Single and paired changes in a nanobody against a thiamine-binding protein domain-containing protein

Target, a thiamine-binding protein domain-containing protein from Aerococcaceae (the sequence may be one domain of it): MHCSIALQILPQYVDEKKLLEVVDKVIRYLESQVSPENITVSPFETTLQGDYDDLMALLKKAIQLAGEDGVEIFANVKVSYCEKGDVLTIEDKLSPYRD
Starting nanobody: QVQLQESGGGLVQAGGSLRLSCAASGNVAAIFSIGWYRQAPGKERELVASIIMGMILVYADSVKGRFTISRDNAKNTVYLQMNSLKPEDTAVYYCAARTYYWSREEKRFVPASEYWGQGTQVTVSS

Predicted starting complex, target first:
Amino acid sequence: MHCSIALQILPQYVDEKKLLEVVDKVIRYLESQVSPENITVSPFETTLQGDYDDLMALLKKAIQLAGEDGVEIFANVKVSYCEKGDVLTIEDKLSPYRD
Amino acid sequence: QVQLQESGGGLVQAGGSLRLSCAASGNVAAIFSIGWYRQAPGKERELVASIIMGMILVYADSVKGRFTISRDNAKNTVYLQMNSLKPEDTAVYYCAARTYYWSREEKRFVPASEYWGQGTQVTVSS
Repeated sequence: MHCSIALQILPQYVDEKKLLEVVDKVIRYLESQVSPENITVSPFETTLQGDYDDLMALLKKAIQLAGEDGVEIFANVKVSYCEKGDVLTIEDKLSPYRD
Repeated sequence: QVQLQESGGGLVQAGGSLRLSCAASGNVAAIFSIGWYRQAPGKERELVASIIMGMILVYADSVKGRFTISRDNAKNTVYLQMNSLKPEDTAVYYCAARTYYWSREEKRFVPASEYWGQGTQVTVSS
């Protein structure tokens, strides 16, 4: 079972410096949990690929980590899921869906 | 490279309204934050309003409730709607964008580039 998610963590009511601190912290955590080929970090979002249950667990922890200092979090999440096949890999998705 | 083109400045009476536009082109997917700064004669350039990560809106206290920043993703354009204008809003208004990249070595977003438009004059007469 393969899954891909795109995650955008949006700390609320903070300035740009604090926002970057929160986002950096979350991305460090995510990079520590997956191999480099399974994560792509861009300014707007972080894309992960792997097992559905593993990714949902990572998503839960990432949001909790972002908000642990009382920072209100709004998160955008896109999910691509296939029970019996592969979803398109991060490599497969890059060109047609970016500016 | 990102190119920014401002428009919409001009002369307006106090209490009036004006809308500034900033069209972004080039590698716009790299833009982390984009917004408006202003500089009055003899003053330092100051933040007016910005959009961070495409969704978070930040305003200077002096313009809250009067100015609204917004964007049109289809046109890659950011707008500043300026209502209830005051003579102290007189300044050159600049569109600016910042880019960052994720450094795996430093484990943080690192500043990459800062882009500025040419500026547009807004003059508010009493």

Every structure, gain, loss and tie described here was calculated by computer; nothing was measured.

Step 1. Each step altered the parent, meaning the best design so far, which at this point was the starting nanobody. Residues are numbered sequentially along each chain as shown. The change was R to G at position 104, in the binder's third binding loop (CDR3). R104 formed a salt bridge with target E31, lay against target P36 and hydrogen-bonded through its side chain to the backbone of target I39. The variant ranked higher than the parent in the computed comparison and became the new parent. G104 had no steady contact with the target. The contacts do not explain this gain, since on paper only interactions were lost. It is a reminder that a visible salt bridge is not always worth its place.

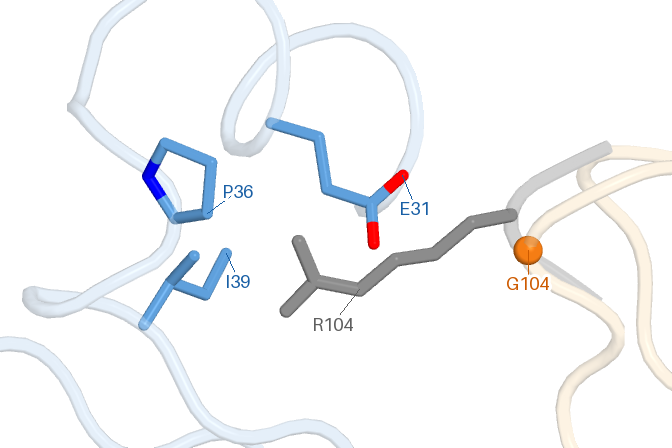
Close-up of R104G, with the old side chain in gray, the new residue in orange and target residues E31, P36 and I39 in blue. Throughout, dashed lines are the polar contacts of just the one model drawn; only those that persist from model to model count as bonds in the text.

Step 2. The change was Y to W at position 100, also in CDR3. Y100 hydrogen-bonded to target E16, a helix residue, and lay against both E16 and the neighboring helix residue L20. Computed binding went down by a large margin, and the parent stayed as it was. The model did not place W100 reliably, so no new contacts can be read. A likely reason is size: tryptophan is bulkier than tyrosine and may not fit the space beside E16 and L20.

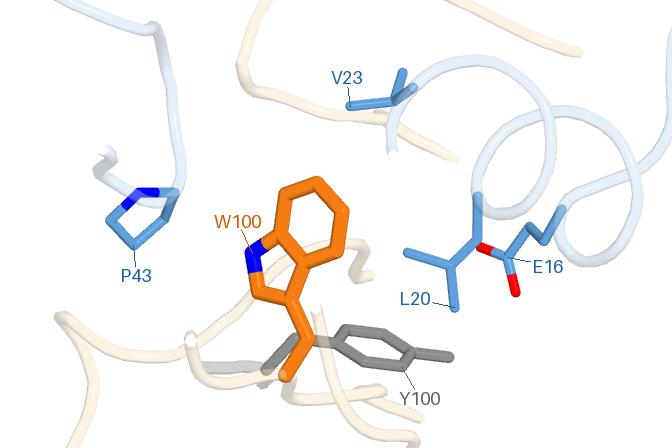
Close-up of Y100W with target residues E16, L20, V23 and P43.

Step 3. The change was R to Y at position 108 in CDR3, where the arginine rested against target D24, an acidic helix residue. The variant was a much poorer predicted binder than the parent, which was kept. No trustworthy position emerged for Y108. The swap gave up a positive charge next to a negative one, and that loss probably contributed.

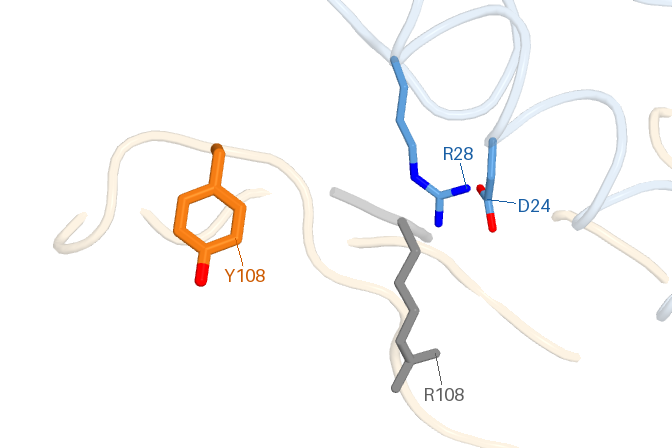
Close-up of R108Y, the variant laid onto the earlier design's pose, with target residues D24 and R28.

Step 4. The change was F to Y at position 32, in the first binding loop (CDR1). F32 sat against target L19, L20 and P43, a largely nonpolar patch where a helix meets a loop. The modelled interface deteriorated sharply, and the parent was retained. Y32 could not be placed with confidence. The two side chains differ only by a hydroxyl group, so the likely problem is a polar group brought to a greasy surface.

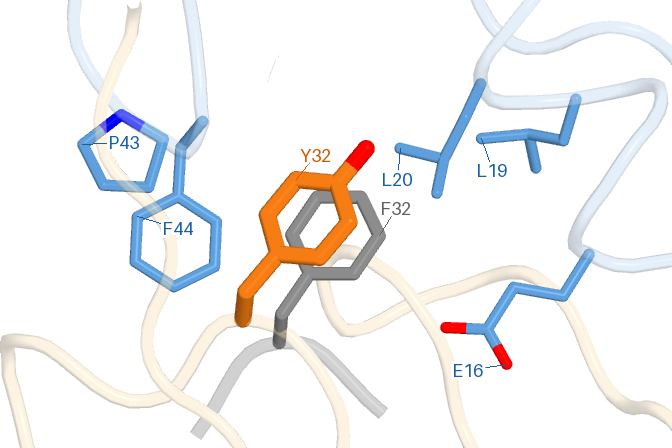
Close-up of F32Y with target residues E16, L19, L20, P43 and F44.

Step 5. The change was I to N at position 56, in the second binding loop (CDR2). I56 nestled against target L10, on a strand, and L19, on a helix. The variant ranked lower by a plain margin, short of the collapses in the previous three steps, and the parent stood. N56 kept its contact with L19 and its side chain hydrogen-bonded to the backbone of target P11, but its contact with L10 was gone. Elsewhere, the backbone of binder M53 gained a hydrogen bond to target Q8, while Y100 no longer lay against E16. The new hydrogen bonds apparently did not repay the loss of a nonpolar side chain between two leucines.

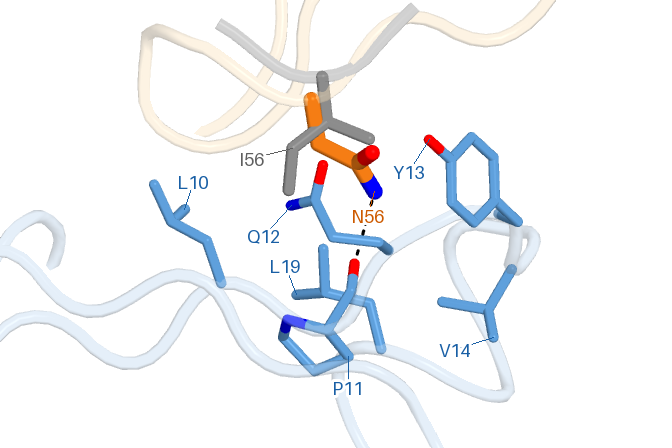
Close-up of I56N with target residues L10, P11, Q12, Y13, V14 and L19.

Step 6. Two changes were made together: S to A at position 33 in CDR1, and R to G at position 98 in CDR3. Both old residues served the same target residue, E16, S33 through a hydrogen bond and R98 through a salt bridge. The pair was computed to be strongly unfavorable, and the parent did not change. Neither new residue was placed reliably. Alanine cannot make the serine's side-chain hydrogen bond and glycine carries no charge, so E16 probably lost both partners. How much each change cost cannot be separated.

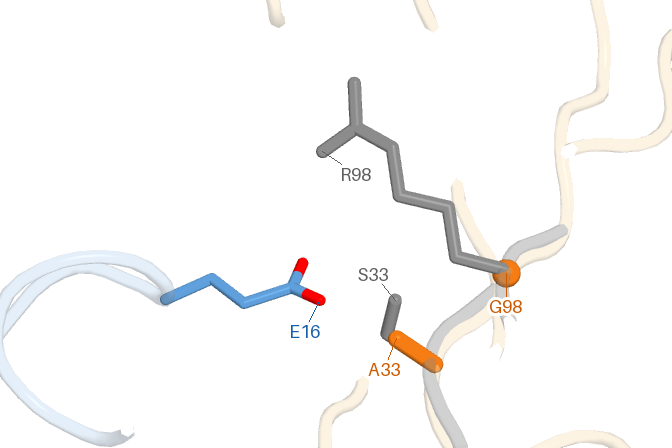
Close-up of S33A and R98G, the variant laid onto the earlier design's pose, with target residue E16.

Step 7. The change was I to H at position 56, where the isoleucine of the parent still touched target L10 and L19. Computed binding fell heavily, further than it had with asparagine, and the parent was kept. The model gave no dependable placement for H56. Histidine is polar, which suits a site between two leucines poorly.

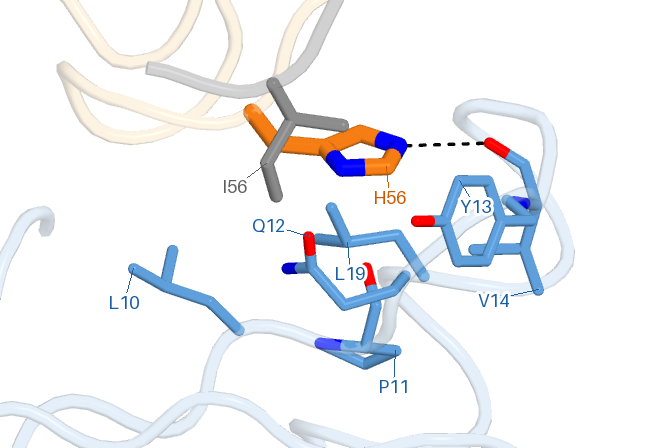
Close-up of I56H with target residues L10, P11, Q12, Y13, V14 and L19.

Step 8. The change was I to F at position 56, again replacing the residue held against target L10 and L19. This variant, too, ranked far lower than the parent, which carried on unaltered. F56 had no reliable position. Phenylalanine is as nonpolar as the site would seem to want, so polarity cannot be the fault here; its larger ring was probably too big for the space.

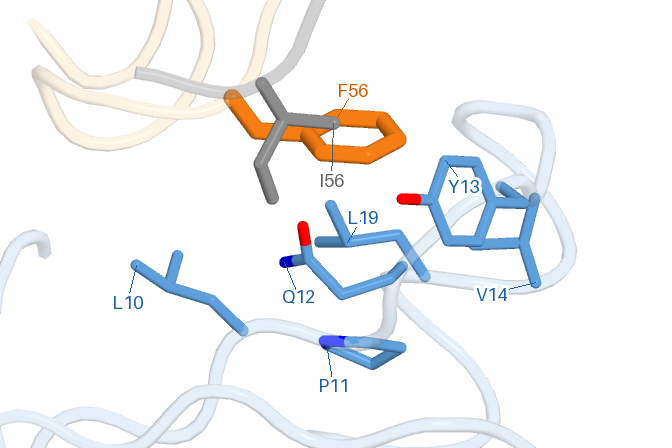
Close-up of I56F with target residues L10, P11, Q12, Y13, V14 and L19.

Step 9. The change was I to M at position 31 in CDR1, at the edge of the interface, where the isoleucine only grazed target F44. The variant was a far poorer predicted binder, and the parent remained in place. M31 grazed F44 just as the isoleucine had. The differences lay elsewhere: binder M53 gained contact with target Q8, but S33 lost its hydrogen bond to E16. That lost bond may be part of the reason, though it seems small for so large a drop.

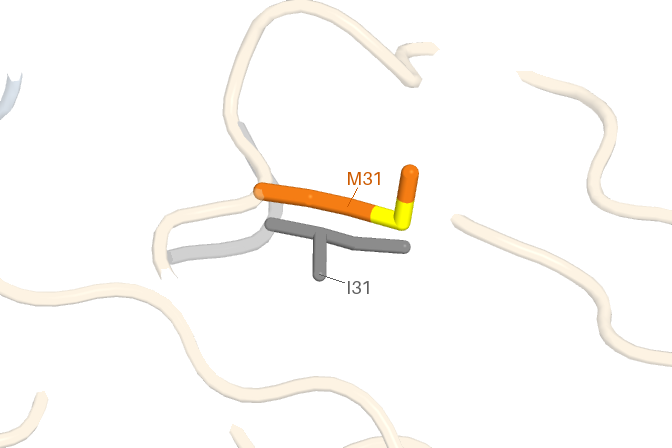
Close-up of I31M, where no target residue is close enough to be drawn.

Step 10. Two changes were made together: L to I at position 57 in CDR2, and F to L at position 109 in CDR3. L57 had no steady contact with the target. F109 covered target L20, V23, I27, S42 and P43, and its backbone hydrogen-bonded to D24. The modelled interface improved, and this double variant became the new parent. I57 still made no steady contact. L109 kept L20, P43 and the backbone hydrogen bond, but no longer reached V23, I27 or S42, while binder F32 gained contact with target F44. One possible reading is that the smaller leucine let the surrounding residues settle better, but the two changes were not tested apart.

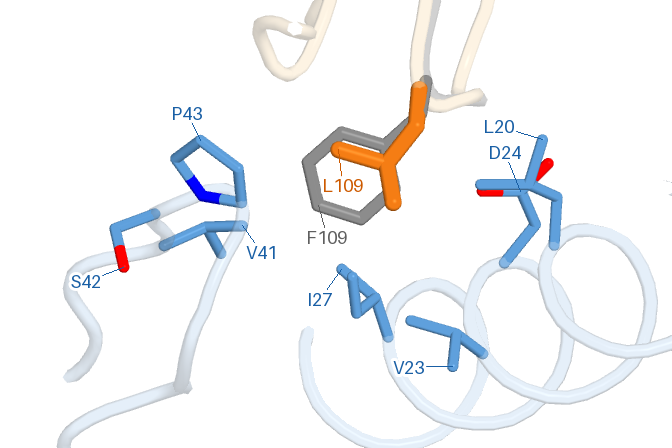
Close-up of F109L with target residues L20, V23, D24, I27, V41, S42 and P43.

Step 11. The change was L to N at position 109, where the parent's new leucine touched target L20 and P43 and hydrogen-bonded through its backbone to D24. Computed binding dropped by a wide margin, leaving the parent as it was. N109 was not confidently placed. Asparagine is close to leucine in size but polar, so the loss of nonpolar character facing L20 and P43 is the likely cause.

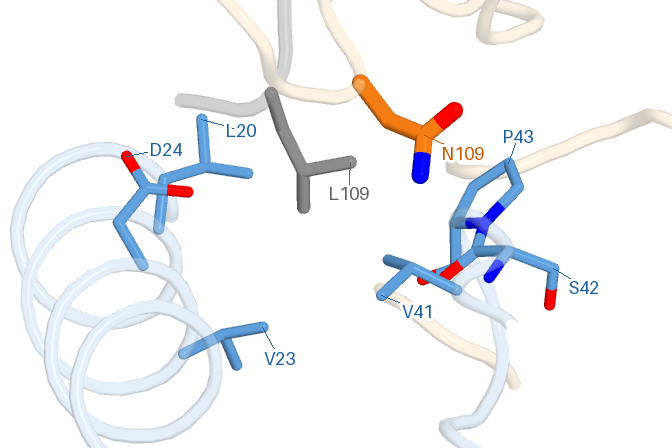
Close-up of L109N, the variant laid onto the earlier design's pose, with target residues L20, V23, D24, V41, S42 and P43.

Step 12. The change was I to V at position 56, with the isoleucine still lying between target L10 and L19. The variant was a better predicted binder and took over as the parent. V56 touched the same two leucines. Valine is nonpolar like isoleucine but one carbon smaller, and that slightly slimmer shape may fit the site more comfortably.

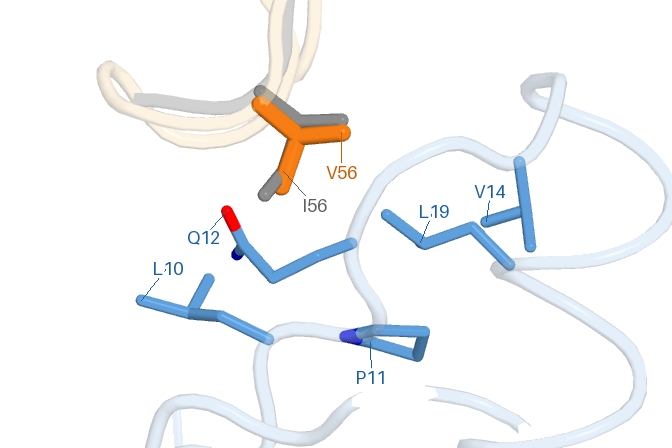
Close-up of I56V with target residues L10, P11, Q12, V14 and L19.

Step 13. The change was W to D at position 102 in CDR3. W102 spread over target D24, I27, E31 and V41 and also hydrogen-bonded to E31. The change was computed to be highly unfavorable, and the parent was retained. D102 had no reliable placement. Besides giving up a broad aromatic surface, aspartate brings a negative charge close to the acidic D24 and E31, where repulsion would be expected.

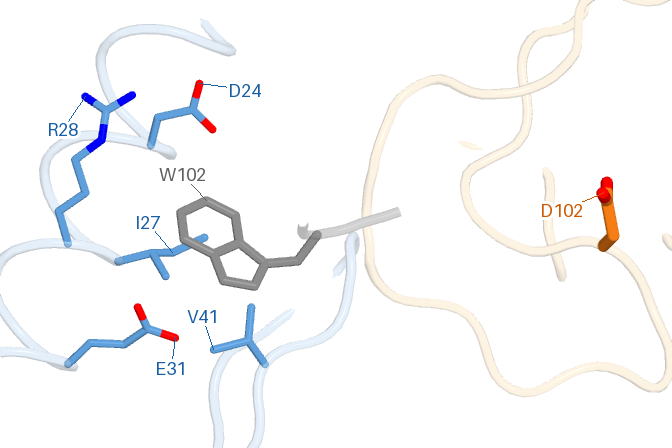
Close-up of W102D, the variant laid onto the earlier design's pose, with target residues D24, I27, R28, E31 and V41.

Step 14. Two changes were made together: I to G at position 31 in CDR1, and Y to N at position 100 in CDR3. I31 only skimmed target F44, whereas Y100 hydrogen-bonded to E16 and lay against E16 and L20. The modelled interface worsened greatly, and the parent held. Neither new residue could be placed with confidence. Losing the tyrosine's aromatic ring beside L20 is a plausible cause, but the glycine may have contributed too.

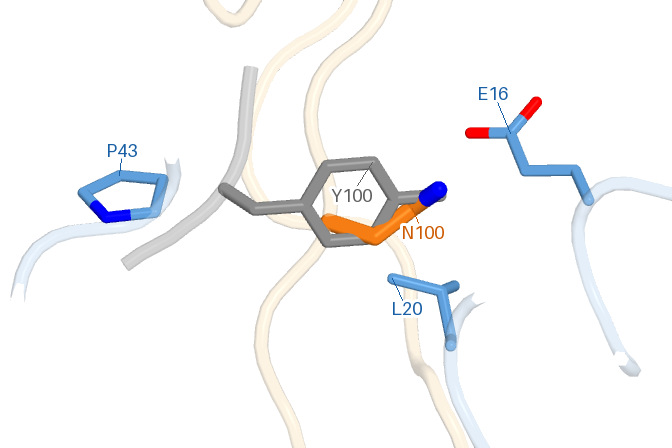
Close-up of Y100N, the variant laid onto the earlier design's pose, with target residues E16, L20 and P43.

Step 15. Two changes were made together: M to E at position 55 in CDR2, and R to K at position 98 in CDR3. M55 touched target L10 and F74, both on strands, and R98 held a salt bridge with E16. Computed binding was essentially level with the parent, which was therefore kept. E55 still touched L10 but not F74, and K98 preserved the salt bridge. Lysine carries the same positive charge as arginine, which probably explains why that contact survived.

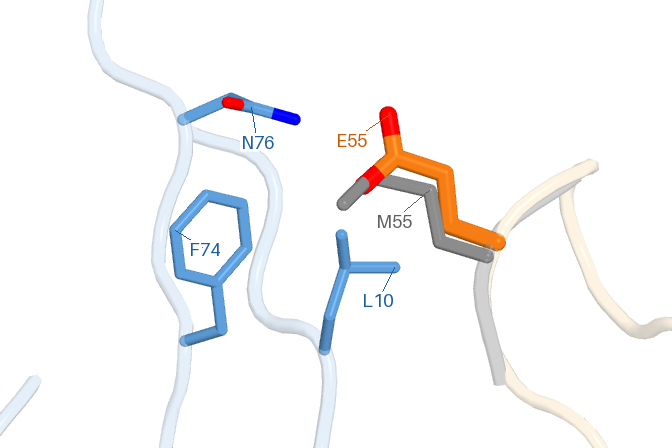
Close-up of M55E with target residues L10, F74 and N76.

Step 16. The change was M to R at position 55, where the methionine contacted target L10 and F74. The variant ranked far below the parent, and nothing was carried forward. R55 still touched both L10 and F74, so the local contacts do not account for the drop. The losses were at other binder positions: F32 came away from target L19 and F44, and M53 from F44. A long, charged side chain may have disturbed the way these loops sat on the target.

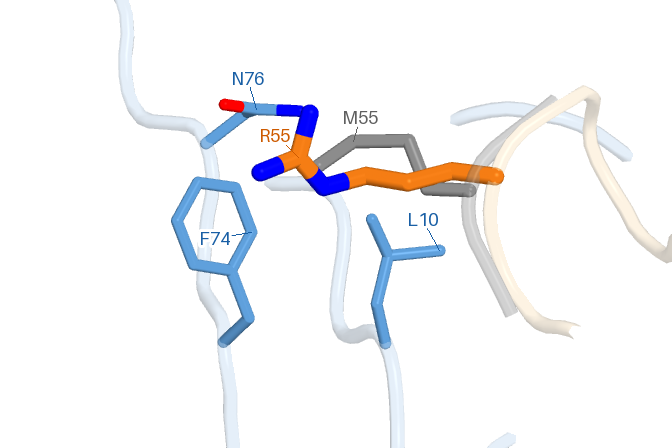
Close-up of M55R with target residues L10, F74 and N76.

Step 17. Two changes were made together: R to K at position 98 and L to A at position 109, both in CDR3. R98 formed its salt bridge with target E16; L109 touched L20 and P43, with its backbone hydrogen-bonded to D24. The pair was a much poorer predicted binder, and the parent stayed. Neither new residue had a dependable position. Alanine's small side chain probably leaves L20 and P43 poorly covered, although the effect of each change was not isolated.

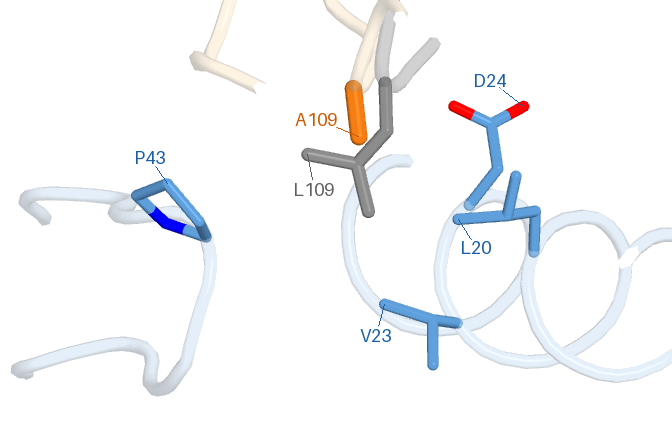
Close-up of L109A with target residues L20, V23, D24 and P43.

Step 18. Two changes were made together: Y to F at position 100 and L to M at position 109, both in CDR3. Y100 hydrogen-bonded to target E16 and lay against E16 and L20; L109 had the contacts described in the previous step. Computed binding went down plainly, though not drastically, and the parent was not replaced. F100 kept only L20, while M109 reproduced every contact of the leucine. Phenylalanine lacks the hydroxyl group, so the missing bond to E16 is a likely factor, but methionine's share is unknown.

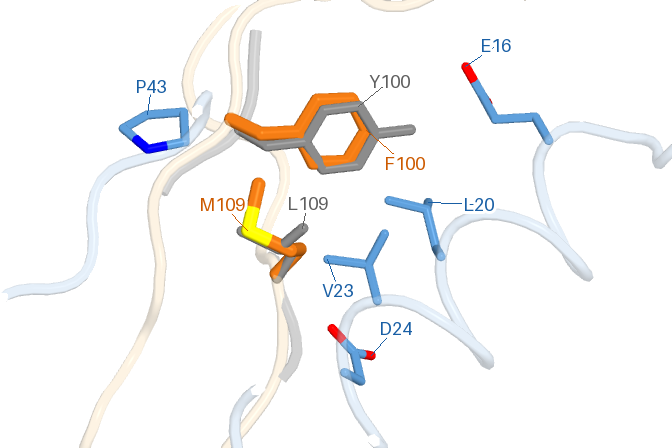
Close-up of Y100F and L109M with target residues E16, L20, V23, D24 and P43.

The best design overall was the parent left by step 12, which carried R104G, L57I, F109L and I56V. It ranked far higher than the starting nanobody in the computed comparison, and its modelled interface was confident.

Final design: QVQLQESGGGLVQAGGSLRLSCAASGNVAAIFSIGWYRQAPGKERELVASIIMGMVIVYADSVKGRFTISRDNAKNTVYLQMNSLKPEDTAVYYCAARTYYWSGEEKRLVPASEYWGQGTQVTVSS

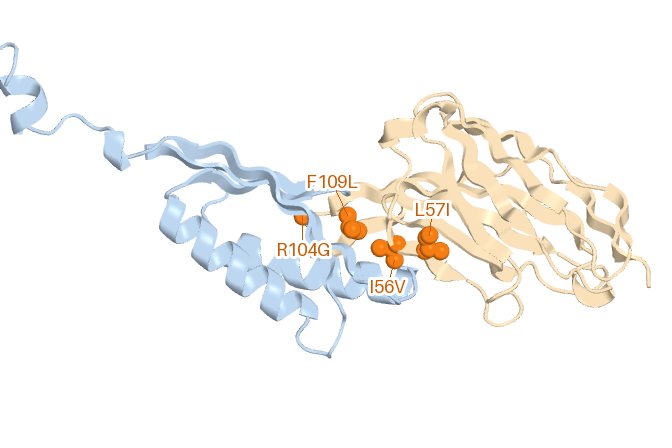
The whole final complex, with the target in pale blue, the binder in pale orange and the side chains that differ from the start as orange spheres.

What this target wants from a binder, as far as the predictions go, is a nonpolar surface of well-judged size, flanked by a few polar and charged contacts. The nonpolar part faces L10, L19, L20 and P43. Position 56 gives the clearest lesson, because every change there was made alone: the predictions favor valine, then isoleucine, while asparagine, histidine and phenylalanine all ranked lower. The side chain should be compact as well as nonpolar. At position 109 leucine is favored. Asparagine failed there on its own, alanine and methionine ranked lower in pairs, and the gain over phenylalanine came together with L57I. Position 32 favors phenylalanine over tyrosine.

The charged part centers on E16, D24 and E31. Tyrosine is favored at position 100, where it combines an aromatic ring with a hydrogen bond to E16; tryptophan ranked far lower alone, and asparagine and phenylalanine ranked lower in pairs. A positive charge at position 98 appears useful, and lysine kept the salt bridge in a pair that matched the parent. S33 also bonds to E16, but its value was never tested separately. Arginine is favored over tyrosine at 108, and tryptophan over aspartate at 102.

Positive charge is not welcome everywhere, however. Removing R104 was predicted to help despite its salt bridge, and arginine at 55 was predicted to hurt despite keeping its contacts. Position 31 deserves caution as well: it hardly meets the target, yet methionine there ranked far lower. I52, M53 and K107 also contact the target in the final model, but they were never varied, so their preferences remain open.